# Nanobody mutations against a FliG C-terminal domain protein

Target, an Undibacterium flagellar motor switch protein FliG C-terminal domain-containing protein (possibly a single domain of it): MTEIVIDTGAKPVQDTSNLIDIGPFFDRFGAAKMAVLMSTDPVVQAILRDVQVRKWIDLSRQDVADSLTYITTKVPALTPEIVANVIHLPVEESENMALKKLYFS

Starting nanobody (VHH): QVQLQESGGGSVQAGGSLRLSCVASGSDFVIWGMDWYRQAPGKQRELVAGINYFGRTTYGDFVKGRFTISRDNAKNTVYLQMDSLKPEDTAVYYCAASQRFFGRESYDYWGHGTQVTVSS

Backbone model:
């Protein structure tokens, strides 16, 4: 039996400041996006598949940071500087509009 | 389809050491997280230590540097080295595993537990 858990469930639902839509999350990879998507590393591909089934990505989570760090070891185009920007740049309104409309309206 | 088997429990004098092992077996699978919990009689189950696929570890506050978790991904095995054991560490220790990459509280599998008894 499998139970899907996206978040801990104890967090206030109104705090969306670190939540990003899946498309914009991939777009933050910038010039590295295609290299990541085309990686032949099976763990990279497993990470990407799991991302695609999420309602959103919470950029404050340690498992997100760990996953991106792993990808930098397999995909040289995804540099640690790009990863720092993915995680730490403030989420823009255009980057979380869908999740806000669907789940927090 | 995945079975978790703990081993290494037993009785030890206070100040002693034990090493617990948890082996995951079954069909082809990747275990993203493997954690140790413990439960003493009359108490709630509590996290002892956790380790994700990439080696990042967490520990319960009561551990205070006495325990070390590690894993061997090739063997689907997690280890808990328990040093400086105290009578209050007496409990059944459970291994738990998740095949989910994202998520903190969802475990897909639990072991049957191994008894650890620390006498003063």
């Amino acid at each position: 039996m499998t139970e899907i858990v996206i978040d801990t469930g104890a967090k206030p639902v109104q705090d969306t400041s670190n939540l990003i839509d899946i498309g914009p999350f991939f777009d933050r990879f910038g010039a590295a996006k295609m290299a990541v998507l085309m990686s032949t590393d099976p763990v990279v591909q497993a990470i990407l598949r799991d991302v695609q089934v999420r309602k959103w990505i919470d950029l404050s989570r340690q498992d997100v940071a760990d996953s991106l760090t792993y990808i930098t070891t397999k995909v040289p185009a995804l540099t640690p500087e790009i990863v720092a920007n993915v995680i730490h740049l403030p989420v823009e309104e255009s980057e979380n509009m869908a999740l806000k409309k669907l789940y927090f309206s | 389809q995945v079975q978790l088997q703990e081993s290494g429990g037993g009785s030890v004098q206070a100040g002693g050491s034990l090493r617990l092992s948890c082996v995951a077996s079954g069909s082809d699978f990747v275990i993203w997280g493997m954690d140790w919990y413990r439960q003493a009689p009359g108490k709630q189950r509590e996290l002892v230590a956790g380790i994700n696929y990439f080696g990042r570890t967490t520990y319960g506050d009561f551990v205070k540097g006495r325990f070390t978790i590690s894993r061997d991904n090739a063997k689907n095995t997690v280890y808990l080295q328990m040093d400086s054991l105290k009578p209050e560490d007496t409990a059944v220790y459970y291994c738990a595993a998740s095949q989910r990459f994202f998520g903190r509280e969802s475990y897909d599998y639990w072991g049957h537990g191994t008894q650890v008894t620390v006498s003063s």

The target site combines hydrophobic residues (P42, V43, A46, I47, V51, V64, Y70), acids (D50, D63, D66) and polar Q62 and S67, all on helices, with R54 and R61 in loops. Numbering runs sequentially along each chain.

All structures and binding effects described here are computed predictions, not measurements. Mutations are always in the nanobody, and each variant is compared with the baseline, the best design so far. The starting design has no reliably predicted binding mode.

## R56N

CDR2's R56, which has no assignable contacts yet, becomes a shorter, neutral asparagine. The variant ranks lower. Its placement is also uncertain, so contacts cannot explain the drop.

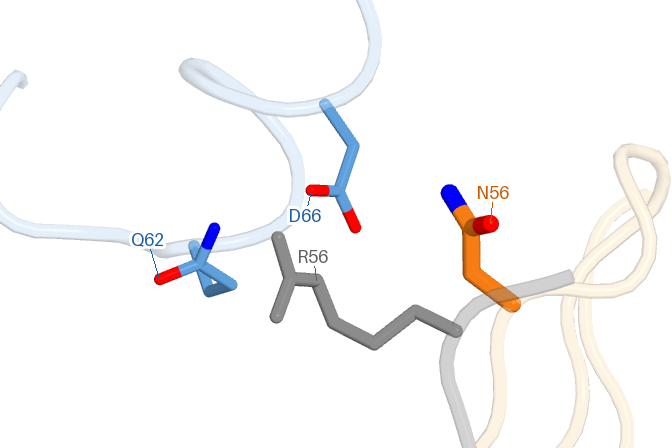
R56N near target Q62 and D66, with the old side chain gray, the new one orange and target residues blue. The close-ups each come from a single predicted structure, whose polar contacts are dashed; the text counts only contacts that most of the models share.

## G103K + S106I

Two small CDR3 residues without known partners gain bulk. The pair ranks lower and still does not dock reliably. Losing glycine's flexibility may matter, but the mutations are not separated.

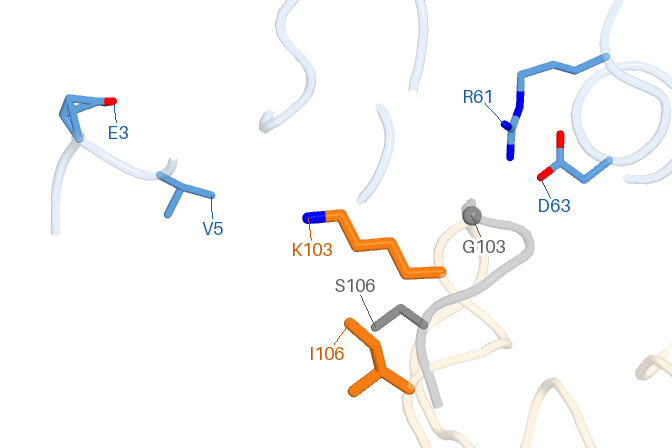
G103K + S106I with target E3, V5, R61 and D63.

## F102S

Serine replaces the aromatic ring of CDR3's F102, whose partners are undefined so far. A lower rank follows, again with no settled position. The loss of hydrophobic surface is a plausible cause.

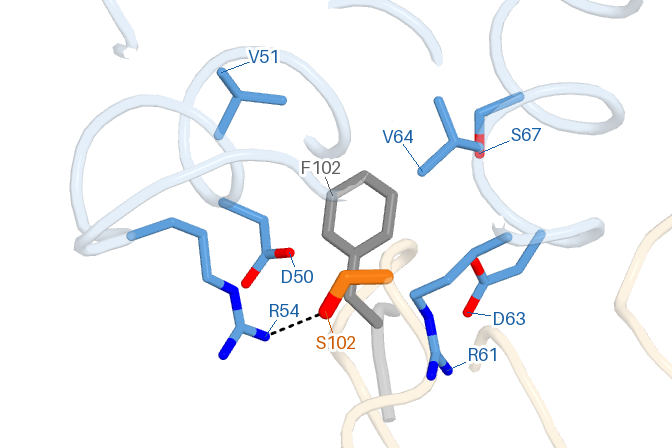
F102S with target D50, V51, R54 and V64.

## T57P + R100S

Neither T57 in CDR2 nor R100 in CDR3 has an established contact. This variant ranks higher and becomes the baseline. A defined complex emerges, with S100 hydrogen-bonding to target D50 and P57 making no lasting contact. Serine may fit where arginine is too long, or proline may steady CDR2.

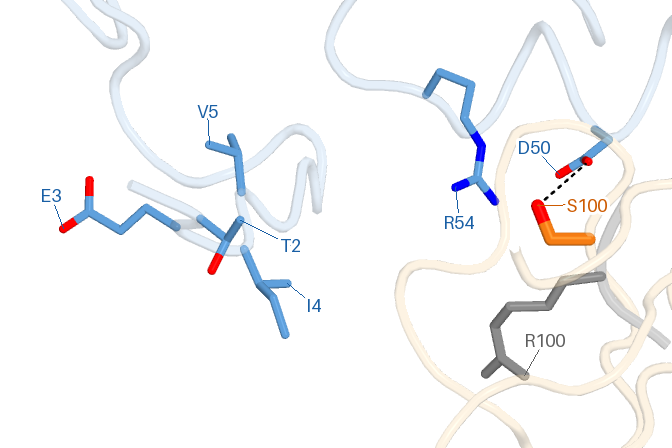
R100S with target D50, R54 and residues T2 to V5.

## F102Y + E105K

F102, nestled against target I47, D50, V51, R54, D63, V64 and S67, gains a hydroxyl. E105, with no stable partner, reverses charge. The result ranks lower, and the docking becomes uncertain. The hydroxyl may be hard to bury, or lysine may be repelled by target arginines.

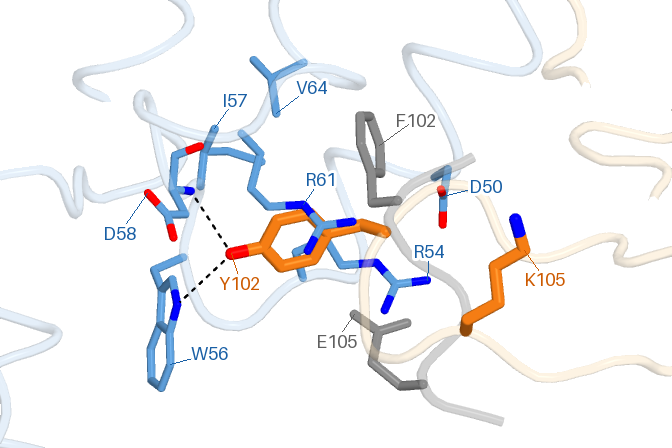
F102Y + E105K with target D50, R54, R61 and V64.

## F102Y + E105W

The same well-enclosed F102 becomes tyrosine, while the unpaired E105 becomes tryptophan. This combination ranks far lower, with no dependable complex. Suspicion falls on the shared tyrosine, though both variants also remove the glutamate.

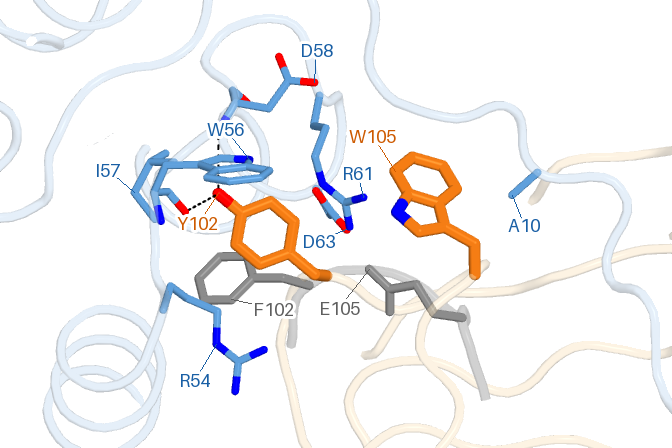
F102Y + E105W with target R54, W56, R61 and D63.

## W32L

CDR1's W32 rests against target A46. With leucine there, the design ranks higher and is carried forward. L32 has no persistent target contact, and nanobody F54 loses its contact with target V43. These losses do not explain the gain; perhaps the smaller residue lets the loops settle better.

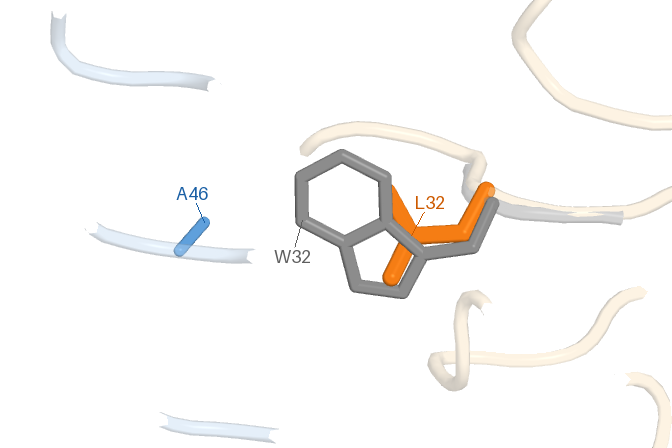
W32L beside target A46.

## Y53I

CDR2's Y53, which leans on target V43, becomes a branched aliphatic residue. The variant ranks far lower and can no longer be placed reliably. In this version of CDR2, the ring may support the contact or the loop's shape.

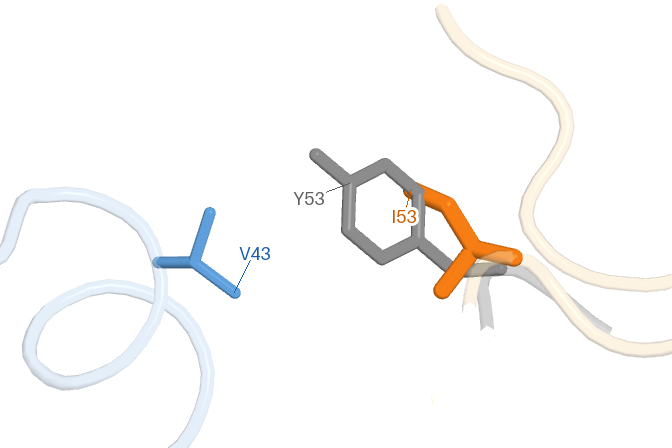
Y53I beside target V43.

## Y53P + R56N + S100L + F101Y

Y53 touches target V43, while R56 lies along target Q62 and forms a salt bridge with D66. S100 and the backbone of F101 hydrogen-bond to target D50, and F101 also covers A46 and I47. Together the mutations rank far lower. No clear binding mode survives, probably because both loops lose useful chemistry at once.

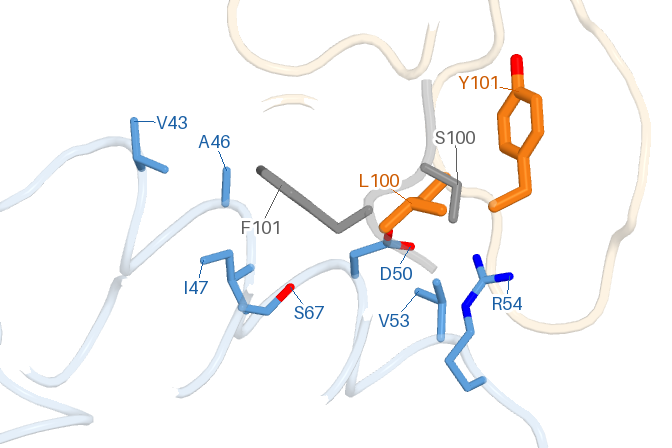
S100L and F101Y laid onto the baseline's pose, with target A46, I47, D50 and R54.

## N52Y

N52 in CDR2 donates a hydrogen bond to target D66. Tyrosine here ranks far lower, leaving the docking unresolved. A large ring probably crowds a position sized for a small residue.

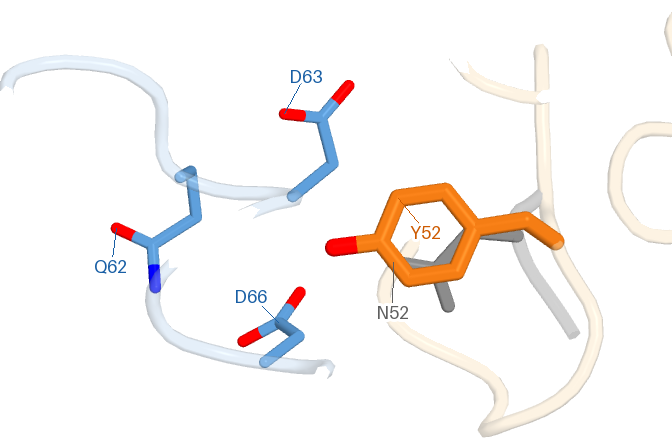
N52Y laid onto the baseline's pose, with target Q62, D63 and D66.

## R56T + F102Y

R56 contacts target Q62 and pairs with D66; F102 sits against target D50, V51, R54, V64 and S67. The double mutant ranks far lower and lacks a trustworthy placement. Threonine cannot keep the salt bridge, and the hydroxyl may again fit poorly. Either could be responsible.

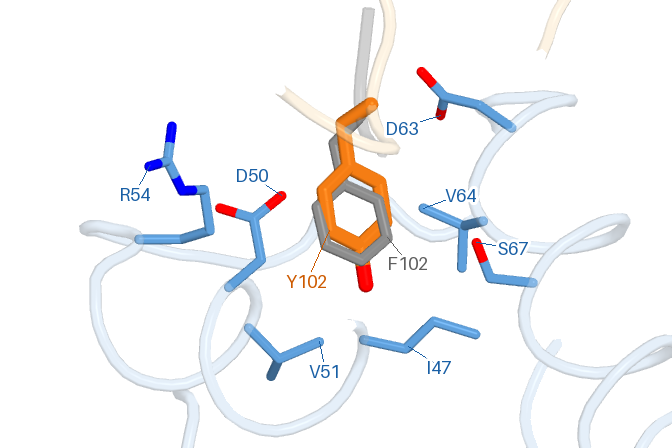
F102Y with target I47, D50, V51, R54, V64 and S67.

## L32P

L32, which makes no sustained target contact, becomes proline. The variant ranks higher and takes over as the baseline. P32 also stays clear of the target, but nanobody F54 now reaches target I47, and S100 hydrogen-bonds to target R54. A stiffer CDR1 may help position its neighboring loops.

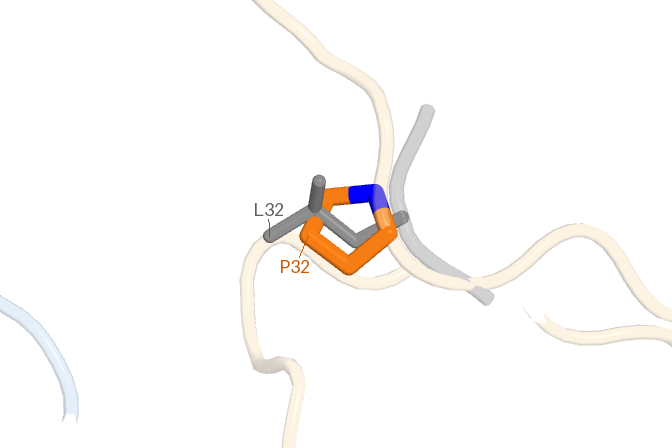
L32P, with no target residue close enough to draw.

## Q99R + Y107P

In CDR3, Q99 only grazes target D50, and Y107 has no regular partner. This pair ranks higher, so both mutations are kept. R99 still just brushes D50 and P107 stays off the target, leaving the gain unexplained by contacts. Attraction to the acid or a more restrained loop could contribute.

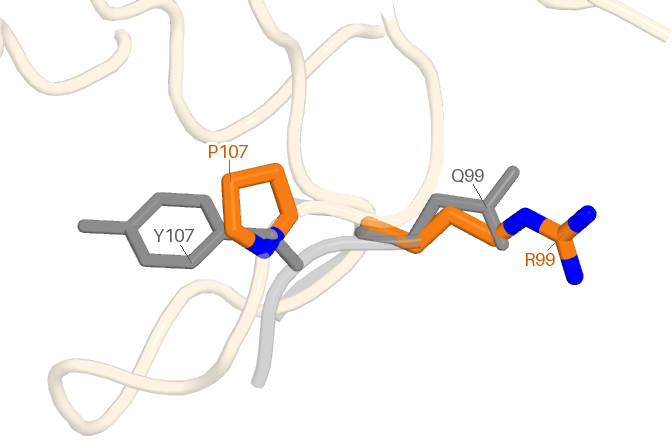
Q99R + Y107P, with no target residue close enough to draw.

## T58E + S106P

Neither T58 in CDR2 nor S106 in CDR3 engages the target consistently. The ranking is about level, and the baseline stays. E58 and P106 add no contacts, which suggests tolerant positions outside the interface.

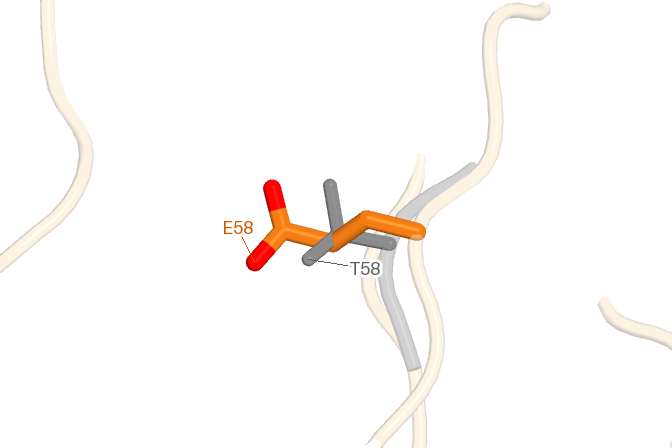
T58E, with no target residue close enough to draw.

## N52Y + Y53D + F54D + R56Y

N52 and R56 bond to target D66, R56 also meets Q62, and Y53 touches V43. Nanobody F54 spans target I47, D66, S67 and Y70. The rewritten CDR2 ranks far lower, without a credible docked position. Its new acids likely suit neither the hydrophobic patch nor D66. The salt bridge is also gone, and N52Y already ranks far lower alone.

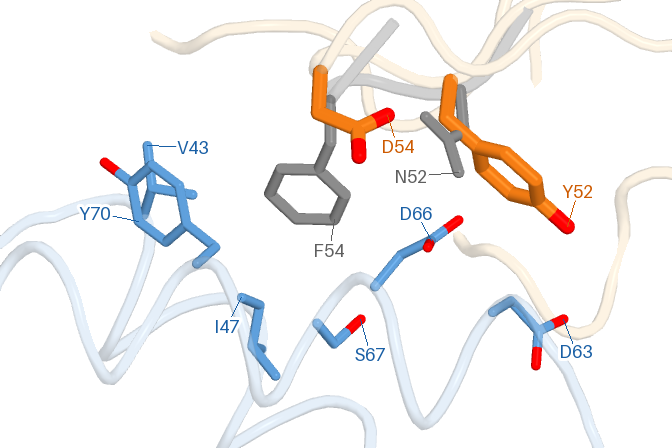
N52Y and F54D laid onto the baseline's pose, with target V43, I47, D66 and Y70.

## P32Y + Y53P + P57T + R104P

P32 and P57 have no lasting target contacts, Y53 meets target V43, and R104 skims target R61. This set ranks far lower.

P53 loses V43, P104 still skims R61, and Y32 and T57 remain unengaged. Nanobody F54 gains target V43, F102 trades target D63 for I47, and G103's backbone bonds to target R61. Added contacts thus do not guarantee a better rank; relocating the prolines may distort the loops.

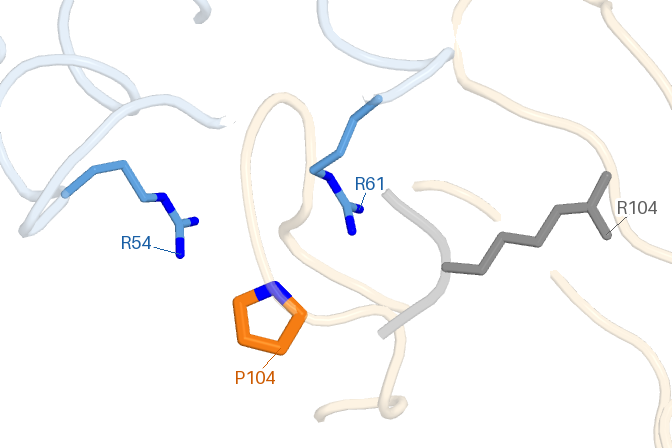
R104P with target R54 and R61, the baseline laid onto the variant's pose.

## N52T + Y53I + T58E + E105G

N52 hydrogen-bonds to target D66, Y53 lies against target V43, T58 is free, and E105 now forms a salt bridge with target R54. The variant ranks higher and becomes the baseline.

T52, E58 and G105 make no stable contacts, and I53 only brushes V43. However, nanobody V30 gains target V43 and A46, and F54 also reaches V43. This hydrophobic coverage may outweigh the lost polar bonds. Y53I ranks far lower alone on an earlier baseline, so its effect seems to depend on its surroundings.

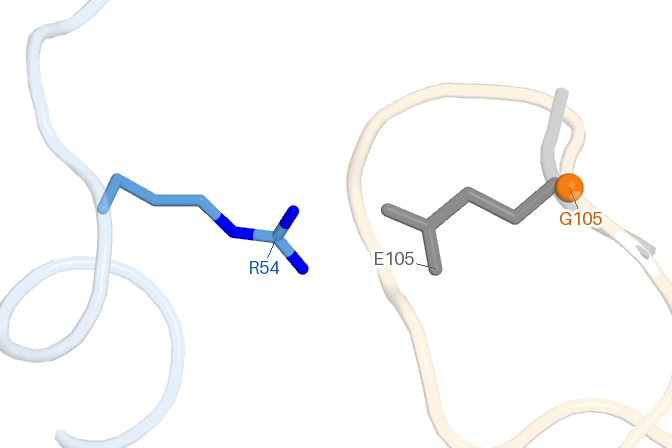
E105G beside target R54.

## The resulting design

The best design overall carries W32P + N52T + Y53I + T57P + T58E + Q99R + R100S + E105G + Y107P. It ranks far higher than the start, with a confidently predicted interface.

Its sequence: QVQLQESGGGSVQAGGSLRLSCVASGSDFVIPGMDWYRQAPGKQRELVAGITIFGRPEYGDFVKGRFTISRDNAKNTVYLQMDSLKPEDTAVYYCAASRSFFGRGSPDYWGHGTQVTVSS

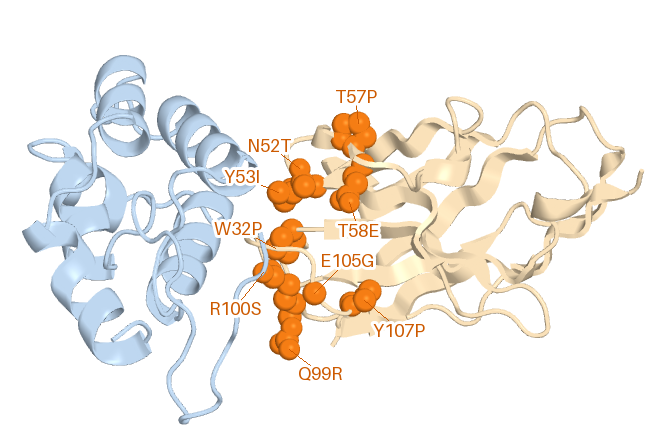
The final complex, target pale blue and nanobody pale orange, with side chains that differ from the start as orange spheres.

## What this target wants from a binder

The predictions favor hydrophobic coverage of the target's helices. Nanobody F29 and V30 meet target P42, with V30 extending to V43 and A46. Nanobody F54 covers target V43, I47, D66, S67 and Y70. F101 lies over target V43, A46, I47 and D50, while F102 sits among target D50, V51, R54, D63, V64 and S67.

Polar contacts complete the modelled interface. Position 56 favors a long, positive arginine that pairs with target D66, and position 100 suits a small serine bonding to target R54. The backbones of F101 and G103 bond to target D50 and D63, respectively. Away from the target, proline is favored at 32 and appears in higher-ranking pairs at 57 and 107.

The predictions argue against tyrosine at 52, replacing R56 or F102, and adding acids at 53 and 54, although much of that evidence comes from combined mutations. The bonds from N52 and E105 appear expendable when hydrophobic coverage grows.